The starting design is an 85-residue, three-helix minibinder that lies against a demethylmenaquinone methyltransferase/2-methoxy-6-polyprenyl-1,4-benzoquinol methylase from Halobacteria. All structures here are models, so every effect on binding is computed rather than measured.

Target: MRAESSTPATNETVVAAYDRLAAPYDLLIAPLEAKTRRRAIEGLQLEPGETVLEIGCGPGHALRVLSRHTSPDGHVIGLDASPNMLARARSRVERSMATDRIDPLNRIDLLLGDARSLPLPDGSVDVVFIEDTLELFSSDGISTVVAECARVLGREGKLGVVTMERSGMEGDPFVRLYEWLFDRVPGYERVGCRPIYARRAIEDGGFTIERQERHRRGYVWPVEILIARHD

Starting design: MSQYAKEIKEFKELLREIAREEKNKGTEEEEIINFVKFSRNAFIAALVEGSQYDPNKTPITEEDVDELLKIFKEFLKEIKEELKQ

In silico complex, binder last:
Amino acid sequence: MRAESSTPATNETVVAAYDRLAAPYDLLIAPLEAKTRRRAIEGLQLEPGETVLEIGCGPGHALRVLSRHTSPDGHVIGLDASPNMLARARSRVERSMATDRIDPLNRIDLLLGDARSLPLPDGSVDVVFIEDTLELFSSDGISTVVAECARVLGREGKLGVVTMERSGMEGDPFVRLYEWLFDRVPGYERVGCRPIYARRAIEDGGFTIERQERHRRGYVWPVEILIARHD
Amino acid sequence: MSQYAKEIKEFKELLREIAREEKNKGTEEEEIINFVKFSRNAFIAALVEGSQYDPNKTPITEEDVDELLKIFKEFLKEIKEELKQ
């Protein structure tokens, strides 16, 4: 999911290439993405009535889970910079409500916005959740996003992050692969991701890490779950 | 695929280096082969995506993907032999 740059509409060749390459990937990776997402959300220990912001909600895969864990009377806010992603997220939410998969007493709102300048007041949310989104920002951008998380959370607010953490991954084959692709494939740096120093950025932004877990998504993905509390 | 000949060569060198290192660490051959297969797919996808954003490149065609798959089919044979020493 590419949140920082505008992604052009997928042309037929790109779609065809992904169809030819992706089928084994989807069968192996997608169930494990759902598992790590659930594990991260469980680690946040959400409570009924809480307000949760998801930064980079994309097509909305996590919104229902966040809503369930804050039911009843919870408020989930999905933020994304892509109007197309939000349209997809809205469709998903509407389908979930029509099939009674979302508690009607919970609120879900979708906001168009840039995480580096959140359109939310200071101290207005209890929890922030970020999955696979920080990797799309520069190092300065990551610091700015974390500072905005601290601002909207206020003291004792909770931050959950799922990302490719670079620290402690020296020599890891998949980290080397992603860094090589990002650094060496012409044009790919505009839409690609790479591992990041998320733990450091979170701590530097005034958070204390309370839980950190390293998992592989399927056979191939190193993924870090970081649960933190604003000082 | 001449427009990516350097990248293809360098990527193969990267994968050989990683495969050799993983073998020396005791990683099972099956795991190394799975890594190489995954990396092939990631590289091809990256070329498809990257070619959309580099003004000096022409977009990758389905024929180009076919050619890349053939190149890496041979490369996988080479890696399997090298892992046997």

Binder helix 2 lays F35, F38, F43 and A46 along a hydrophobic surface that includes the target's F174, L177, L181, V185 and Y188. Helix 1 runs alongside, covering target W180 with F11 and L14, while its glutamates pair with target R176 and R184. Helix 3 adds a salt bridge from D66 to target R20. Each mutant is compared with the parent sequence, meaning the best design so far.

In the model, F35L/D54R seems unfavorable to binding. Binder F35 rests on target P173, F174 and L177. Leucine trades F174 for V220, and the neighboring binder F38 loses target L177 and Y178, suggesting that the ring supports this whole cluster. Loop position 54 still meets target P186, although the charge reversal may also cost something.

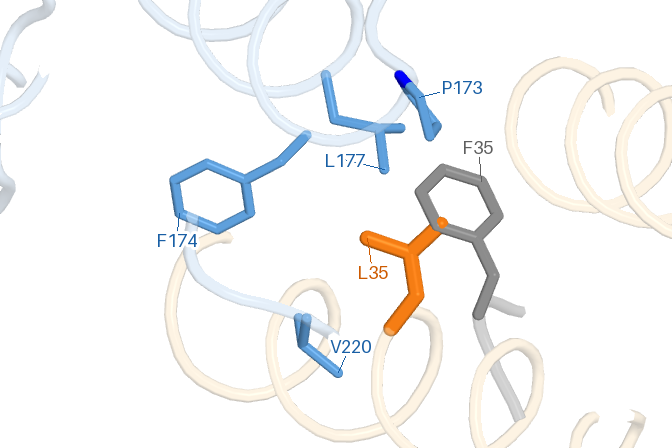
F35L beside target P173, F174, L177 and V220, with the old side chain gray, the new one orange and target residues blue. Only one of the repeated predictions is pictured each time, with dashes for its possible hydrogen bonds; the text follows the consensus of the predictions, so the two can differ.

The E22M/A46L mutant is predicted to bind the target worse. Methionine keeps the contact of helix 1 with target P173. On helix 2, leucine 46 reaches target L181 but gives up V185, so the site may suit the small alanine better.

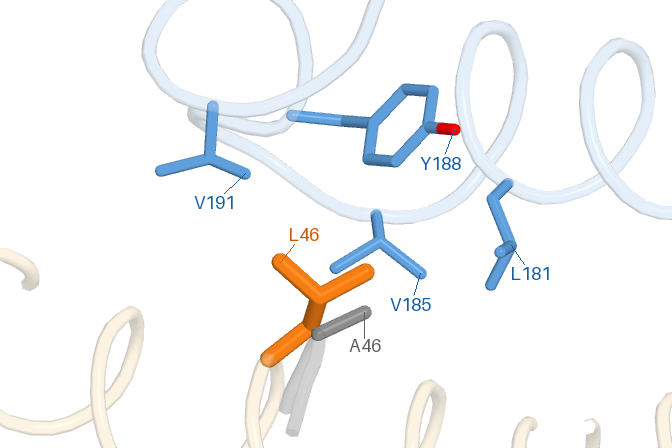
A46L among target L181, V185, Y188 and V191.

For E49W/E62S, the computed effect on binding is about nil. Binder E49, on helix 2, forms a salt bridge with target R2, hydrogen-bonds to Y18 and lies against Y188 and V191. Tryptophan retains only packing with Y18, while serine 62 on helix 3 gains a hydrogen bond to target R20. Either the glutamate is dispensable or the serine compensates.

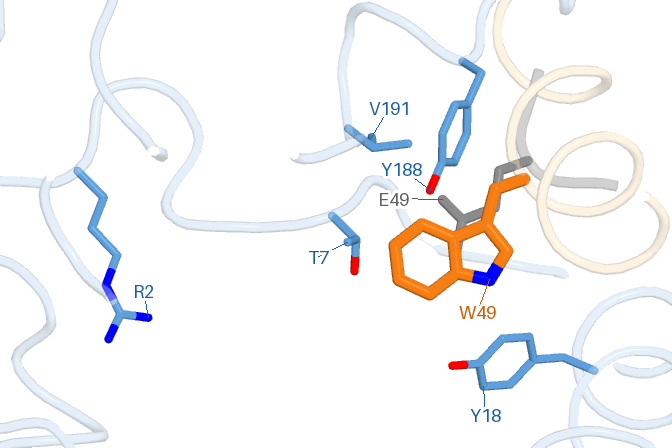
E49W with target R2, Y18, Y188 and V191.

Introduced into the parent sequence, S39G/E49K is expected to preserve binding. Glycine 39 on helix 2 only grazes target L177, which serine leaned on. Lysine 49 forfeits the salt bridge but keeps the hydrogen bond and the packing with target Y18, Y188 and V191, so its aliphatic stem plausibly matters more than its charge.

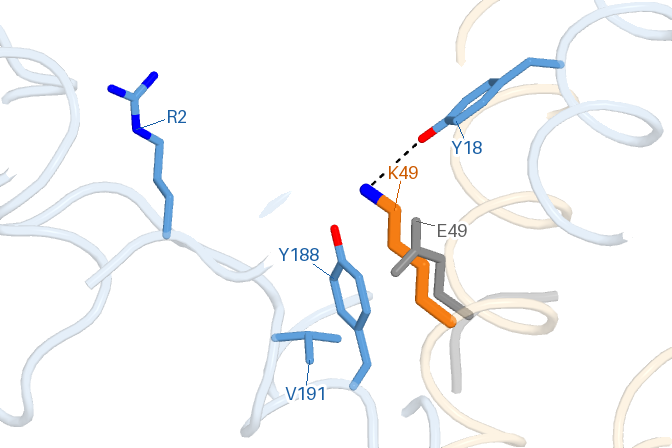
E49K with target R2, Y18, Y188 and V191.

F43A/E49D appears to hurt predicted binding. Alanine removes the ring that spanned target W180, L181 and V185. Aspartate 49 still hydrogen-bonds to target Y18 and now pairs with R190 instead of R2, but loses the glutamate's packing. Both mutations strip nonpolar contact from helix 2, and either could be responsible.

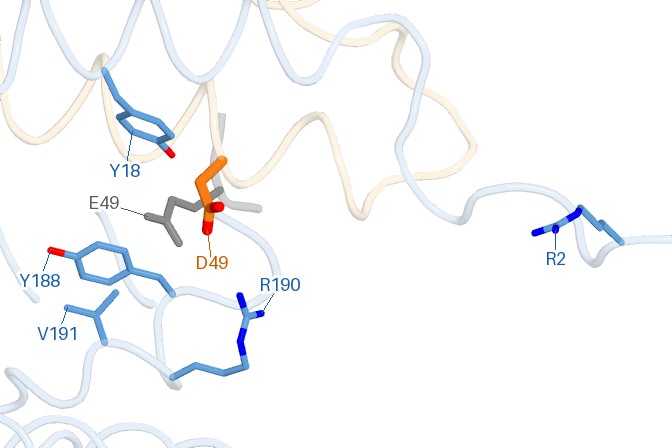
E49D near target R2, Y18, Y188, R190 and V191.

The F35I/Y53Q mutant binds less well in the model. Isoleucine 35 holds only target P173, and binder F38 again loses target L177 and Y178. At the far end of helix 2, glutamine 53 keeps target R190 but drops G187 and V191, probably because it lacks tyrosine's broad face.

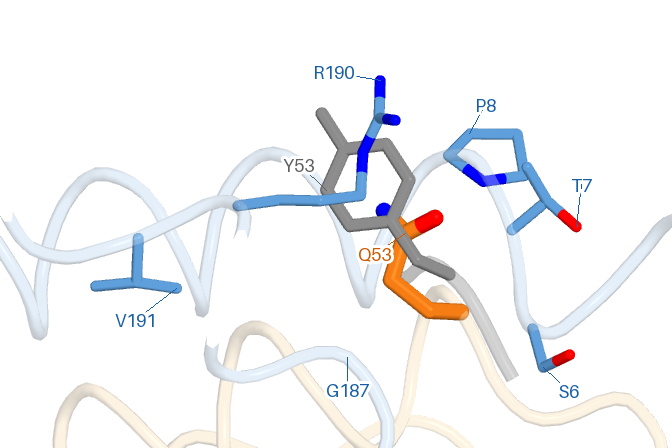
Y53Q near target P8, G187, R190 and V191.

The predicted effect of F43W/D66H is unfavorable. Tryptophan 43 keeps target W180 and L181 but misses V185, and histidine 66 abandons the salt bridge to target R20. The binder also shifts, which could reflect either the bulkier ring or the released helix 3.

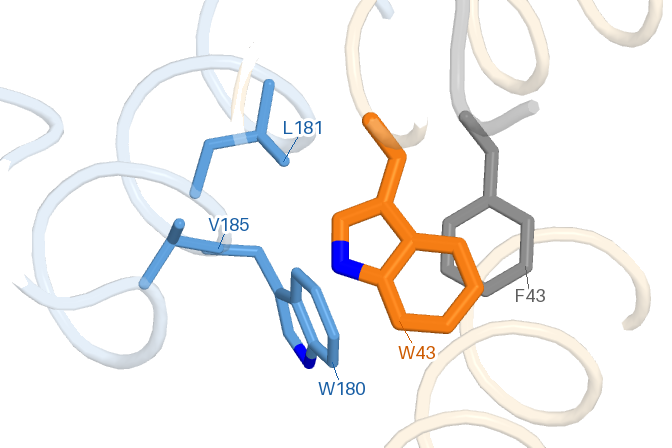
F43W beside target W180, L181 and V185.

Built into the parent sequence, E22D/D54A leaves modeled binding about the same. The shorter aspartate 22 nearly loses target P173, while alanine 54 still rests on target P186. The charge at 54 therefore looks unnecessary.

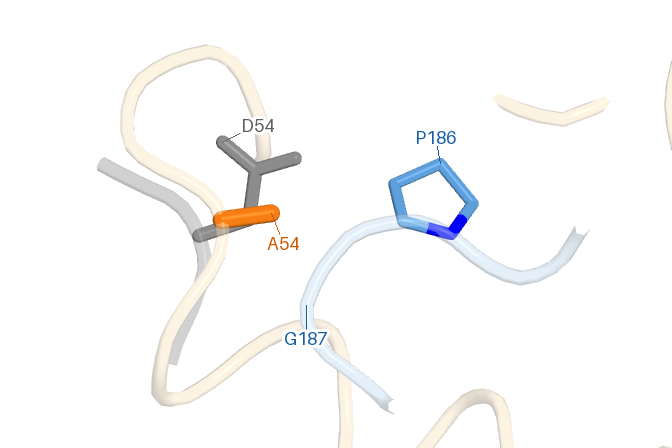
D54A beside target P186 and G187.

F35M/T61L seems detrimental to computed binding. Methionine 35 keeps target F174 and L177 but loses P173, and loop residue 61 makes fuller contact with target T13. Binder F38 once more leaves target L177 and Y178. That loss accompanies all three replacements of F35, which argues that aliphatic side chains cannot stand in for its ring.

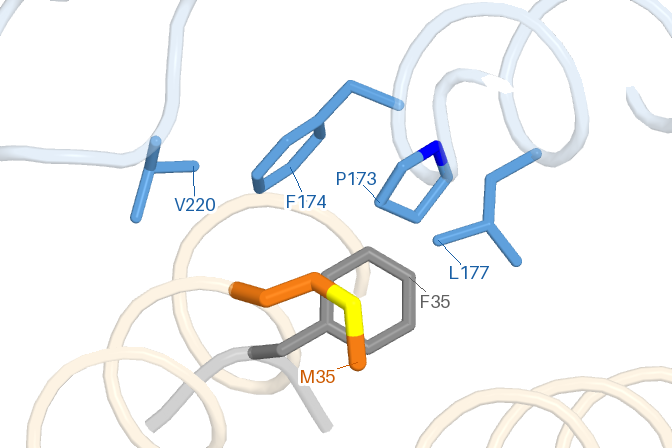
F35M with target P173, F174, L177 and V220.

The T27V/E49L mutant is predicted to bind the target better, and it becomes the parent sequence. Loop residue 27 had no lasting contact as threonine, but as valine it lies against target Y219. Leucine 49 exchanges the glutamate's polar bonds for purely hydrophobic contact with target V14 and Y188, and binder E22 gains a hydrogen bond to target Y219. Nonpolar contact at both ends of helix 2 is a plausible explanation, though the two contributions cannot be separated.

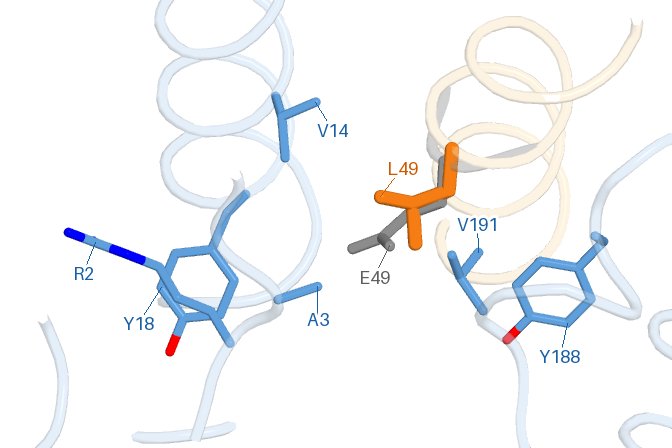
E49L with target R2, V14, Y18, Y188 and V191.

For E7H/T61Y, the modeled effect on binding is adverse. Histidine 7 on helix 1 touches target P186 as glutamate did. Tyrosine 61 reaches the target's N-terminal R2, S6, T7 and P8, but binder E22 and V27 both lose target Y219. The new contacts may come at the expense of that distant site.

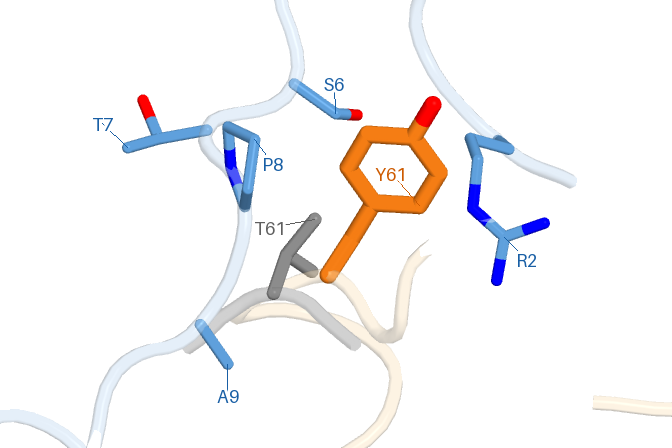
T61Y near target R2, S6, T7 and P8, with the old binder superposed on the new pose.

Placed in the parent sequence, F11L/Q52S is expected to loosen binding. Binder F11 bridges target L177 and W180, whereas leucine reaches only W180. On helix 2, serine loses the hydrogen bond that Q52 makes to target T10 in this parent, and nearby binder L49 leaves target V14 and Y188. Both replacements may simply be too short.

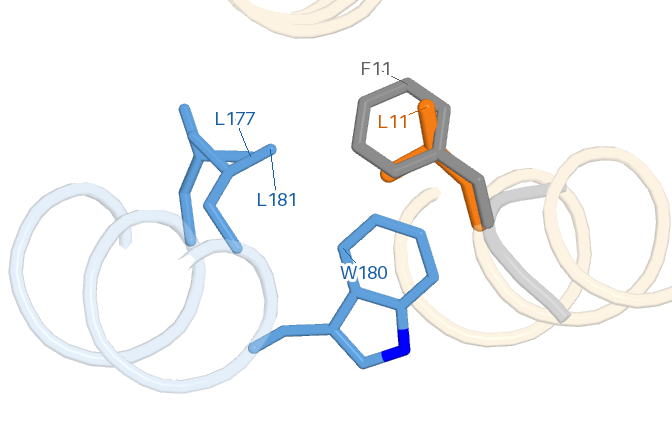
F11L beside target L177, W180 and L181.

A46M/P59H looks unfavorable to binding in the model. Methionine 46 keeps target Y188 but loses V185, and binder L49 comes off Y188. Histidine 59, in a loop, merely brushes target N11. As with leucine, crowding at 46 is a reasonable inference.

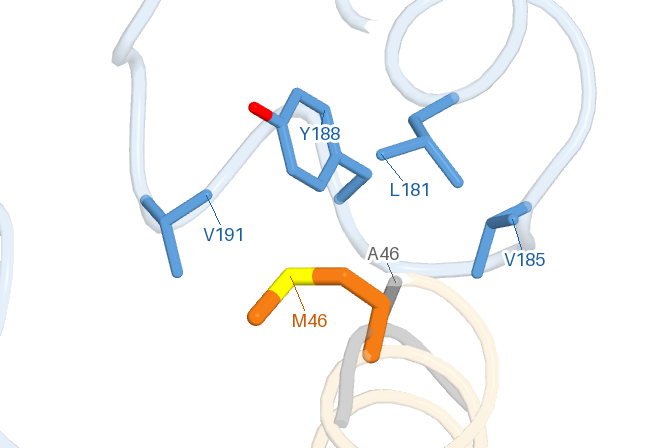
A46M among target L181, V185, Y188 and V191.

The F11T/A42N mutant is computed to bind more weakly. Threonine 11 replaces the ring's packing with a hydrogen bond to target W180. On helix 2, where alanine 42 made little contact, asparagine hydrogen-bonds to target Y178, while binder F43 loses target W180. The polar bonds apparently do not repay the lost aromatic burial.

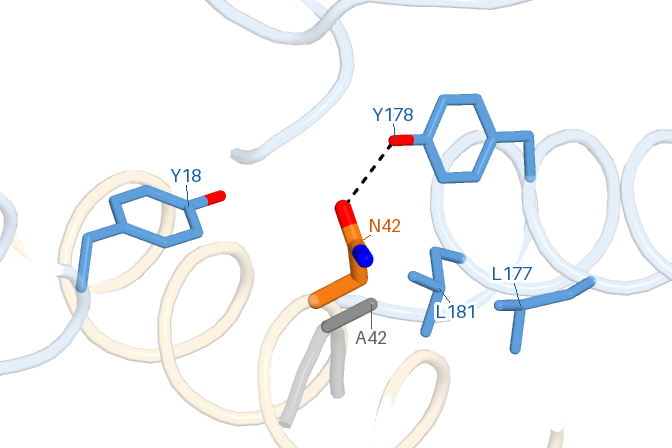
A42N with target Y18, L177, Y178 and L181.

The expected effect of E17N/D66L on binding is negative. The salt bridges to target R176 and R20 both disappear, neither new side chain finds a stable partner, and the binder moves. These acids probably help position helices 1 and 3.

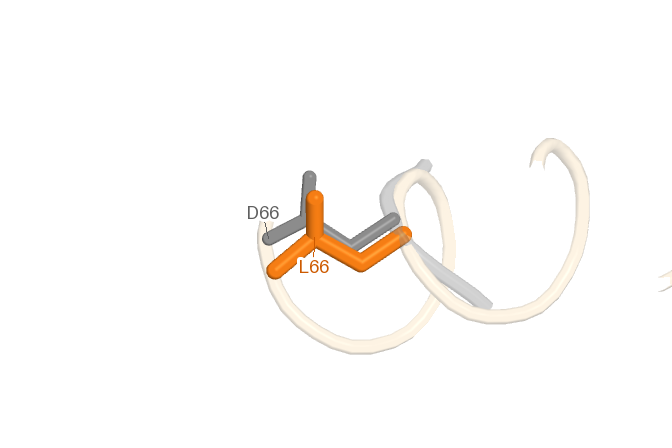
D66L with the old binder superposed on the new pose and no target residue near enough to draw.

Engineered into the parent sequence, E22M/N34F tightens predicted binding and is carried forward. Binder N34, early in helix 2, has no persistent contact in this parent, whereas phenylalanine settles among target Y25, L28, V220 and W221. Methionine 22 keeps target P173 and swaps the hydrogen bond to Y219 for packing. Filling the hydrophobic patch is the likelier source of the gain, but neither mutation is tested alone.

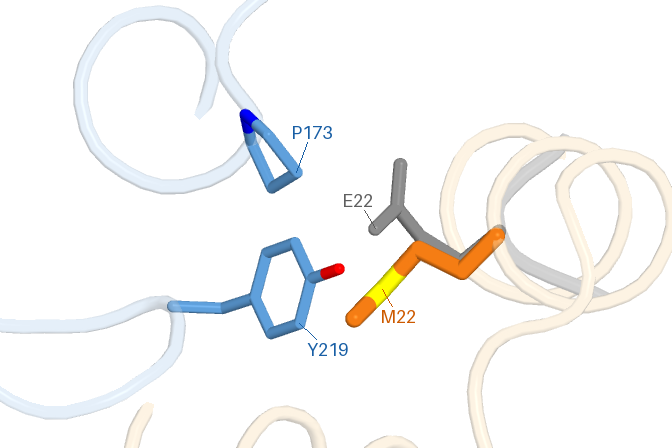
E22M beside target P173 and Y219.

The best design overall is thus E22M/T27V/N34F/E49L, which has a confidently modeled interface and is predicted to bind far better than the start.

Final design: MSQYAKEIKEFKELLREIAREMKNKGVEEEEIIFFVKFSRNAFIAALVLGSQYDPNKTPITEEDVDELLKIFKEFLKEIKEELKQ

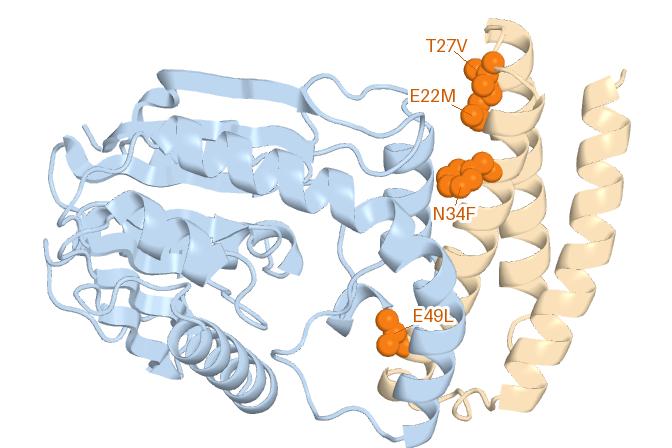
The final complex, with the target pale blue, the binder pale orange and the mutated side chains as orange spheres.

The predictions favor a binder that covers this target's hydrophobic surface broadly, although the paired mutations make each position's role an inference. The core is aromatic: binder F11, F35, F38 and F43 cover the target helix bearing F174, L177 and W180, and binder Y53 lies over target R190 and V191. The favored designs extend that core with a ring at 34, nonpolar residues at 22 and 27 around target Y219, and leucine at 49. They keep alanine at 46, and acids at 17 and 66 facing target R176 and R20.

The models argue against trading core rings for aliphatic or polar side chains, enlarging 43, 46 or 61, and removing the flanking salt bridges. An added hydrogen bond or peripheral contact seems a poor exchange whenever existing hydrophobic packing is lost.